# Design review: a nanobody against the RQC P-site tRNA stabilizing factor

The target is the RQC P-site tRNA stabilizing factor from Clostridia.

Target sequence: MRLDKFLKLSRLIKRRTVAKEACDKGMVSVNGKVAKAGDILKVGDIIEIDFGTRVIKAEVLDLKEHALKEDAEKMYRLI

Starting nanobody, numbered sequentially along the chain: QVQLQESGGGSVQAGGSLKLSCAASGRPISRYSVGWFRQAPGQDREFVATIFKGGGTRYADSVKGRFTISRDNAKNTGYLQMNSLKPEDTAVYYCAADDVIIPLLMEDWDYWGQGTQVTVSS

Predicted starting complex, target first:
Amino acid sequence: MRLDKFLKLSRLIKRRTVAKEACDKGMVSVNGKVAKAGDILKVGDIIEIDFGTRVIKAEVLDLKEHALKEDAEKMYRLI
Amino acid sequence: QVQLQESGGGSVQAGGSLKLSCAASGRPISRYSVGWFRQAPGQDREFVATIFKGGGTRYADSVKGRFTISRDNAKNTGYLQMNSLKPEDTAVYYCAADDVIIPLLMEDWDYWGQGTQVTVSS
């Protein structure tokens, strides 16, 4: 699953275009390396998002697409 | 689903302080990121501060060091402490909420209060 799609589906970021822009600005890292919006995620990957005062860290738990908004929280674990 | 009601606005002299409240009902405020926005007469609504669902805060440059966003989950209420107020802080202040971890744009916020007027006289 593409990083920008995951960020949207997980509801870490609301819109895919905003997720892509965050990646383009270097705000998003995967496993300690600045990531591109098109990077392919694996279960167990660590995503870091830097939005100013704190870095948000999330472990990828599930890459299956969910139909329900409430299932978005099952896609990751905040560290 | 979550309803928001602002309070604590009013008139104050320049250099004064106010504390705004954003009372949430219908859902626990702990499930949301909370934002404060403001709109001066004849201007677009602008970002003031955010306290994120996952932790952390963000402030507009114009209010950094003067304003503090916080929340009390037990009281189901968000807060904006405004210190060293200036006439240019005069606006209607709006509370907003969204269940996204990082709402970045104004259109990312689904739930809004009706606003509370803040007037700062020189």
């Amino acid at each position: 699953m593409r990083l920008d799609k995951f960020l949207k589906l997980s509801r870490l970021i609301k819109r895919r275009t905003v997720a892509k822009e965050a990646c383009d600005k270097g705000m998003v890292s995967v496993n300690g390396k600045v990531a591109k919006a098109g990077d392919i995620l694996k279960v167990g990957d660590i995503i870091e998002i830097d939005f100013g005062t704190r870095v948000i860290k999330a472990e990828v738990l599930d890459l299956k697409e969910h139909a329900l908004k409430e299932d978005a929280e099952k896609m990751y674990r905040l560290i | 689903q979550v309803q928001l009601q602002e309070s604590g606005g009013g008139s104050v002299q320049a250099g004064g302080s106010l504390k705004l409240s954003c009372a949430a009902s219908g859902r626990p405020i702990s499930r949301y990121s909370v934002g404060w926005f403001r709109q001066a007469p004849g201007q677009d609504r602008e970002f003031v501060a955010t306290i994120f669902k996952g932790g952390g805060t963000r402030y507009a440059d114009s209010v950094k060091g003067r304003f503090t966003i916080s929340r009390d989950n037990a009281k189901n209420t968000g807060y904006l402490q405004m210190n060293s107020l200036k006439p240019e802080d005069t606006a209607v202040y709006y509370c907003a909420a969204d269940d996204v971890i990082i709402p970045l744009l104004m259109e990312d916020w689904d739930y809004w209060g009706q606003g509370t007027q803040v007037t700062v006289s020189s």

Every structure and outcome here is computed, not measured, with each effect coming from a comparison of predicted interfaces.

## Round 1: G55V + D98G + D108V

Put simply, G55V + D98G + D108V is predicted to make this binder stick to the target less tightly. The changes enlarge a CDR2 glycine and remove two CDR3 acids. Neither version docks convincingly, so contacts cannot explain the decline. The starting design remains the current lead.

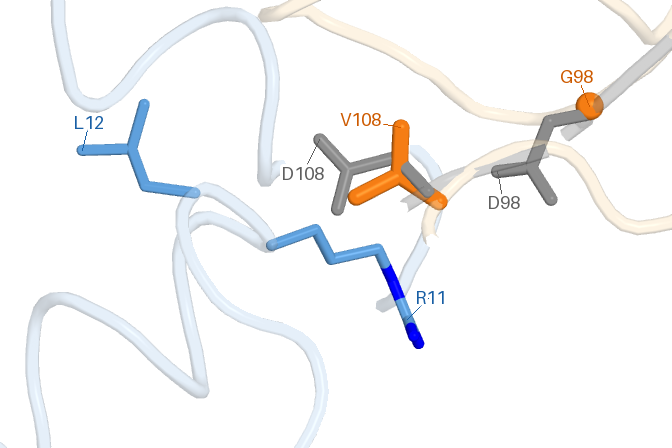
D108V and D98G near target Arg11 and Leu12, with the old binder laid onto the new pose, old side chains gray, new ones orange and target residues blue. Here and below, any dashes link polar atoms that lie close in one sampled model; only those that persist from model to model count as bonds in the text.

## Round 2: T57L + I101D + L105F

Following T57L + I101D + L105F, the binder is predicted to bind more weakly. CDR2 loses a hydroxyl, while CDR3 gains a charge and an aromatic ring. There is still no reliable pose to interpret, and the changes are dropped.

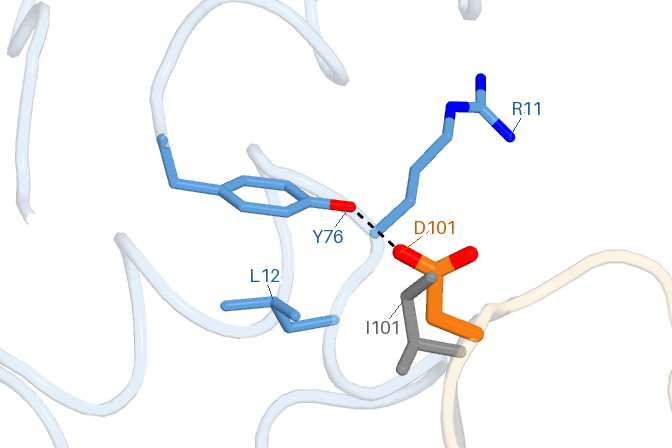
I101D near target Arg11, Leu12 and Tyr76.

## Round 3: I101G + D108Y + D110S

Following I101G + D108Y + D110S, the target is expected to be bound worse than by the current lead. CDR3 gives up a hydrophobic side chain and two acids, but with placement still uncertain the cause is unknown. The starting design stays.

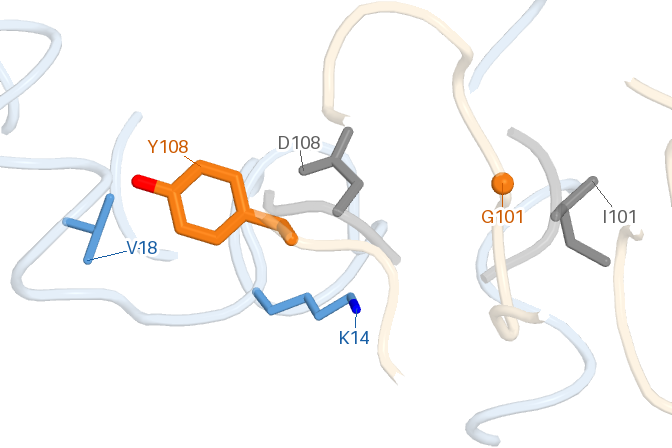
D108Y and I101G near target Lys14 and Val18, with the old binder laid onto the new pose.

## Round 4: I101M + I102L + L104Y

I101M + I102L + L104Y makes the modelled binder stick far more tightly. A well-defined pose appears, with these CDR3 residues against the target. Met101 and Leu102 form backbone-to-backbone hydrogen bonds with target Arg11 and Leu12, respectively. The Met101 side chain lies against target Leu12 and Ile56, Leu102 against target Ile49, Phe51 and Ile56, and Tyr104 against target Val18, Met27 and Phe51.

Replacing two isoleucines, which branch next to the backbone, may let the loop settle onto this hydrophobic patch, though no single change can be credited. This design becomes the current lead.

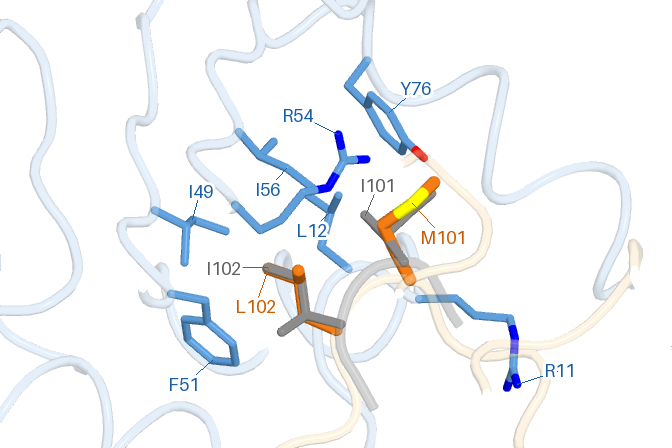
I102L and I101M among target Arg11, Leu12, Ile49, Phe51 and Ile56.

## Round 5: G56E + R58W + D98A

Following G56E + R58W + D98A, predicted binding is far weaker. In the current lead, Gly56 and Arg58 only graze target Arg54 and Phe51, while Asp98 forms a salt bridge with target Lys14. The variant has no dependable pose. Losing that charge pair or crowding CDR2 could be responsible, and none of the changes is kept.

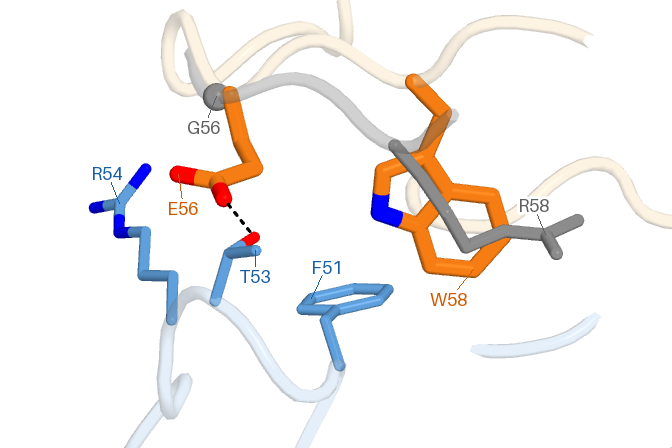
G56E and R58W near target Phe51, Thr53 and Arg54.

## Round 6: F52W

Following F52W, the target is expected to be bound about as well as by the current lead. Either ring at this CDR2 position rests against target Phe51 and Arg54, and the binder's Tyr104 loses touch with target Val18. The larger ring seems to fit without adding anything, so Phe52 stays.

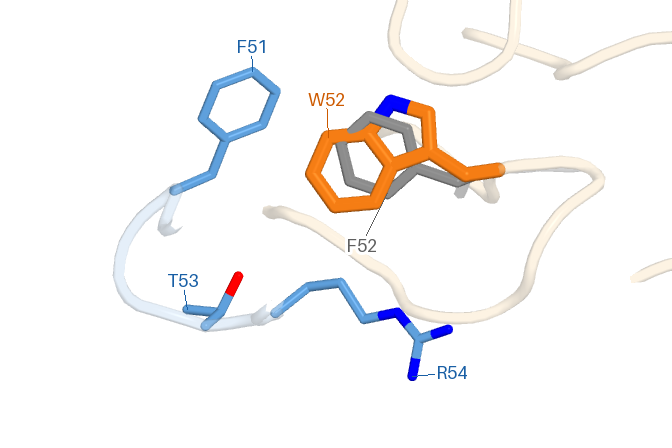
F52W beside target Phe51, Thr53 and Arg54.

## Round 7: G54D + E107D + D110E

G54D + E107D + D110E is predicted to make the binder stick less tightly. Binder position 54 trades a backbone hydrogen bond to target Arg54 for a salt bridge, and Lys53 gains one with target Glu73. However, position 107 loses its backbone hydrogen bond to target Arg15, and position 110 its salt bridge with target Lys14. The binder's Gly55 and Thr57 also lose hydrogen bonds. The new charge pairs apparently fail to cover these losses, and the changes are dropped.

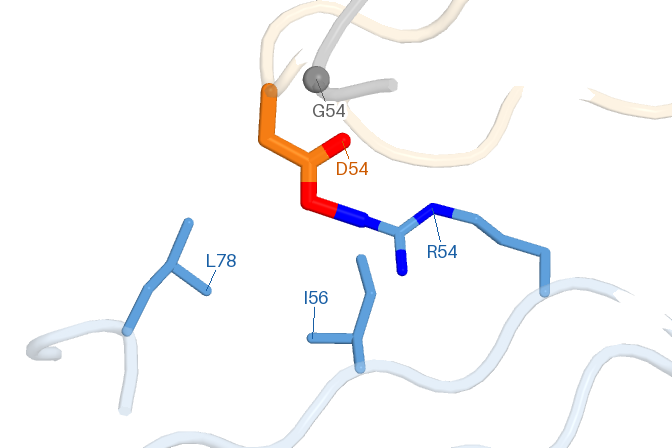
G54D near target Arg54, Ile56 and Leu78.

## Round 8: W109F

Following W109F, the binder is predicted to bind more strongly. Neither ring at this CDR3 position makes lasting contact with the target, so contacts do not explain the gain. The smaller one might help the loop take its bound shape. Phe109 joins the current lead.

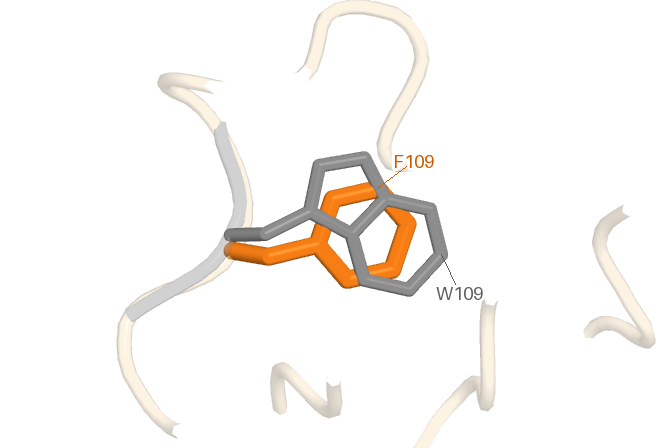
W109F, with no target residue close enough to be drawn.

## Round 9: V100A + Y104L

Following V100A + Y104L, the target is expected to be bound far worse than by the current lead. Val100 lies against target Arg11, Ile13 and Lys14, and Tyr104 against target Phe51. With both made smaller, the pose becomes unreliable, plausibly because too little hydrophobic surface is buried. Both changes are discarded.

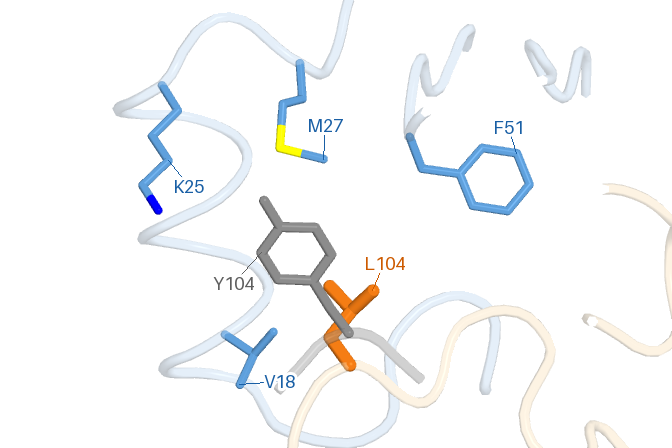
Y104L near target Val18, Lys25, Met27 and Phe51.

## Round 10: R58S + L102V + Y104F

Put simply, R58S + L102V + Y104F makes the modelled binder stick far less tightly. Again the docking becomes uncertain. Valine may be too short to reach target Ile49, Phe51 and Ile56 as Leu102 does. The loss of Arg58 or the Tyr104 hydroxyl, both on residues touching target Phe51, could also matter. The current lead stands.

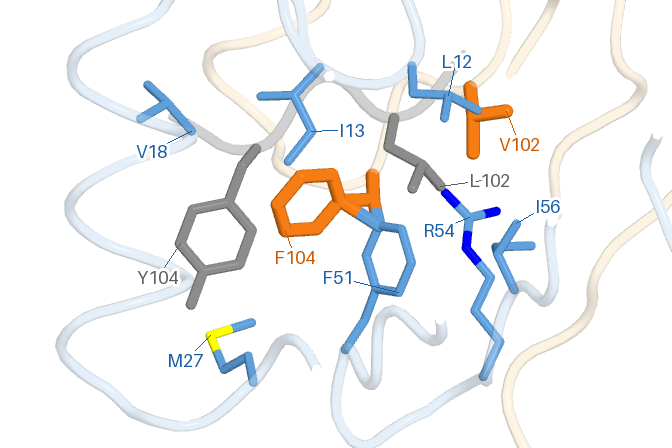
L102V and Y104F near target Leu12, Val18, Met27, Phe51 and Ile56.

## Round 11: K53R + G54H

Following K53R + G54H, the binder is predicted to bind more strongly. In CDR2, Lys53 has no stable partner, whereas the longer Arg53 forms a salt bridge with target Glu73. His54 keeps the glycine's backbone hydrogen bond to target Arg54, adds a bond to that residue's backbone, and leans against target Arg54 and Ile56. Either change or both may supply the gain, and both enter the current lead.

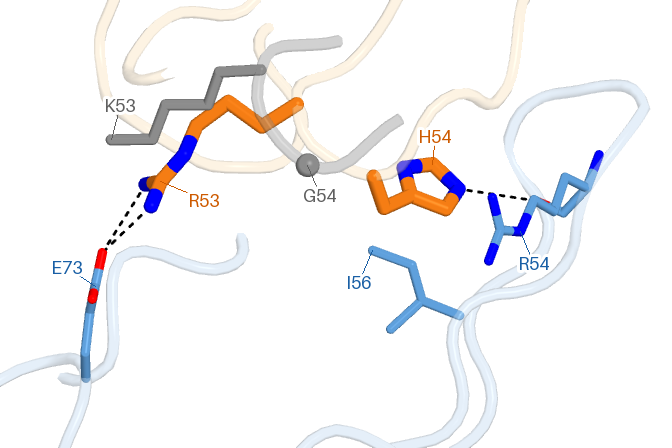
G54H and K53R beside target Arg54, Ile56 and Glu73.

## Round 12: L102N

Following L102N, the target is expected to be bound far worse than by the current lead. Asn102 keeps the backbone pairing with target Leu12, adds another hydrogen bond there and still touches target Phe51, but loses target Ile49 and Ile56. The binder's His54 also loses its added hydrogen bond. A polar amide appears to be a poor substitute for leucine in this greasy site, so Leu102 stays.

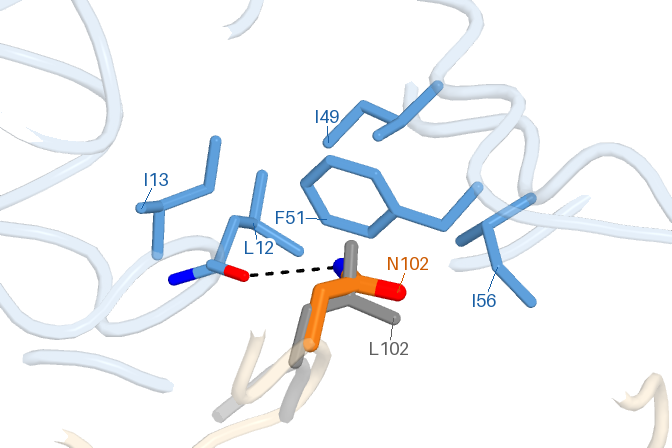
L102N among target Leu12, Ile13, Ile49, Phe51 and Ile56.

## Round 13: M106A

M106A is predicted to leave the binder sticking about as tightly as before. Neither residue at this CDR3 position engages the target consistently, which suggests the side chain is dispensable. With nothing gained, Met106 stays.

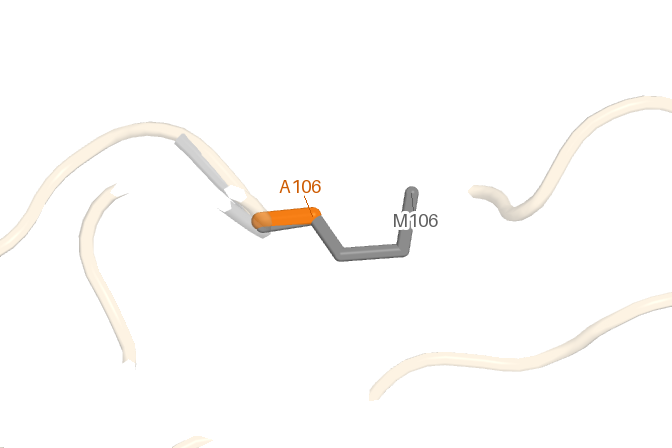
M106A, with no target residue close enough to be drawn.

## Round 14: V34I + R58K + L105E

Following V34I + R58K + L105E, predicted binding is weaker. Position 34, in CDR1, makes no lasting target contact, and position 58 shifts from brushing target Phe51 to brushing target Gly52. Glu105 gives up leucine's contact with target Val18 for a salt bridge with target Arg15, but sits near target Glu21, where repulsion may offset it. The binder's His54 also loses its added hydrogen bond and its contact with target Ile56. The current lead is unchanged.

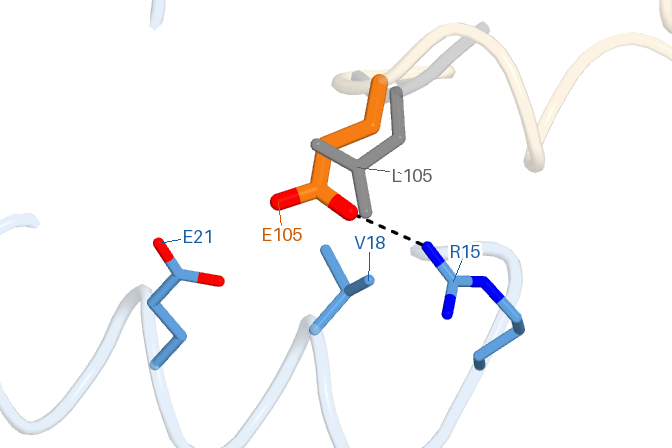
L105E near target Arg15, Val18 and Glu21.

## Round 15: R53H + D99S

Following R53H + D99S, the target is expected to be bound far worse than by the current lead. The shorter His53 loses the salt bridge with target Glu73. Ser99 offers only hydrogen bonds to target Arg11 and Lys69, where Asp99 forms salt bridges. These charge pairs probably matter, though their shares cannot be separated. Neither change is kept.

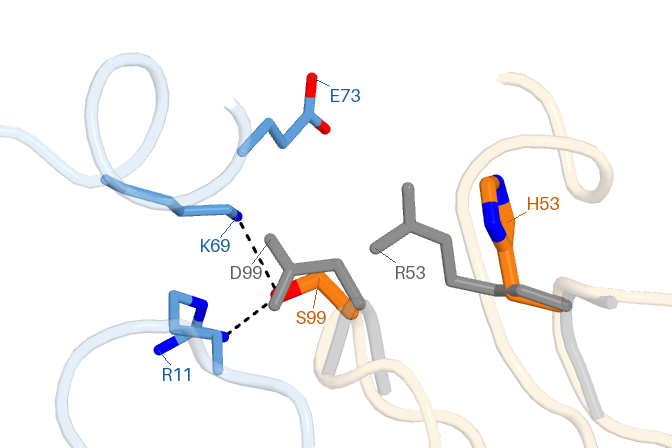
D99S and R53H near target Arg11, Lys69 and Glu73.

## Round 16: R58K

R58K alone makes the modelled binder stick far less tightly. As in round 14, a glancing contact moves from target Phe51 to Gly52, and the binder's Asp98 gains a salt bridge with target Arg11. These contacts explain neither the large drop nor why it was milder alongside V34I + L105E. Arg58 stays.

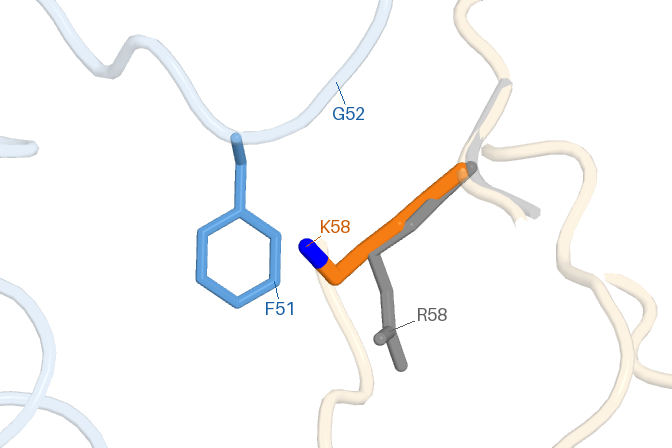
R58K near target Phe51 and Gly52.

## Round 17: M101L + L102I

Following M101L + L102I, the binder is predicted to bind far more weakly. Both positions keep their backbone hydrogen bonds and hydrophobic partners. The binder's His54, however, loses its added hydrogen bond and moves from target Ile56 to Leu78. The contacts only partly account for the loss, which suggests that exact side-chain shape matters here. The changes are dropped.

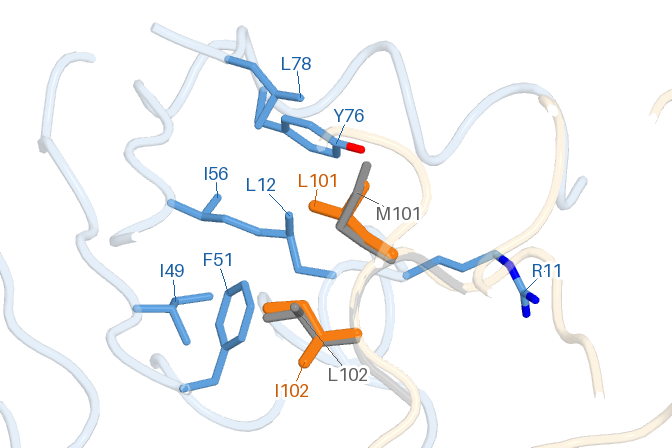
L102I and M101L among target Leu12, Ile49, Phe51, Ile56 and Leu78.

## What this target wants from a binder

The best design comes from round 11 and carries K53R + G54H + I101M + I102L + L104Y + W109F. It has a confidently modelled interface and is predicted to bind far better than the start.

Final sequence: QVQLQESGGGSVQAGGSLKLSCAASGRPISRYSVGWFRQAPGQDREFVATIFRHGGTRYADSVKGRFTISRDNAKNTGYLQMNSLKPEDTAVYYCAADDVMLPYLMEDFDYWGQGTQVTVSS

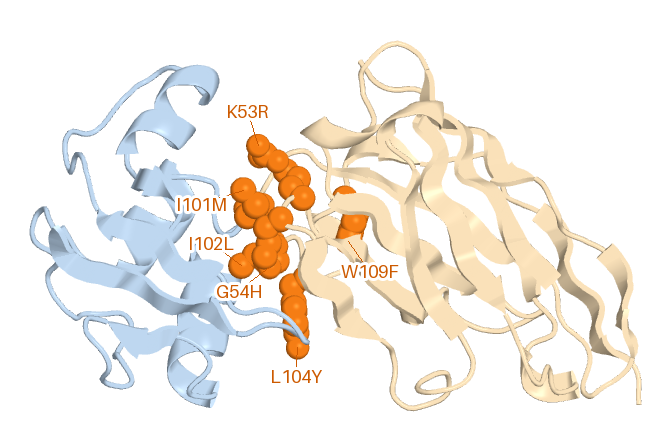
The final complex, with the target pale blue, the binder pale orange and side chains that differ from the start as orange spheres.

The predictions favor a CDR3 that pairs its backbone with target Arg11 and Leu12 and covers the hydrophobic patch of target Leu12, Ile49, Phe51 and Ile56. Methionine at binder position 101 and leucine at 102 serve best, flanked by Val100, Tyr104 and Leu105.

Around this core, they favor acids facing the target's positive charges: Asp98 and Asp110 at target Lys14, Asp99 at target Arg11 and Lys69, and Asp108 at target Arg15. In CDR2, they favor an aromatic ring at 52, Arg53 reaching target Glu73, His54 against target Arg54, and Thr57 hydrogen bonding with target Thr53. Arg58 and Phe109 are preferred for reasons the contacts do not reveal.

The clearest changes to avoid are a polar residue at binder position 102 and lysine at 58. Evidence from combined changes also argues against shrinking or reshaping the hydrophobic core, removing the CDR3 acids, and placing an acid at 105, next to target Glu21.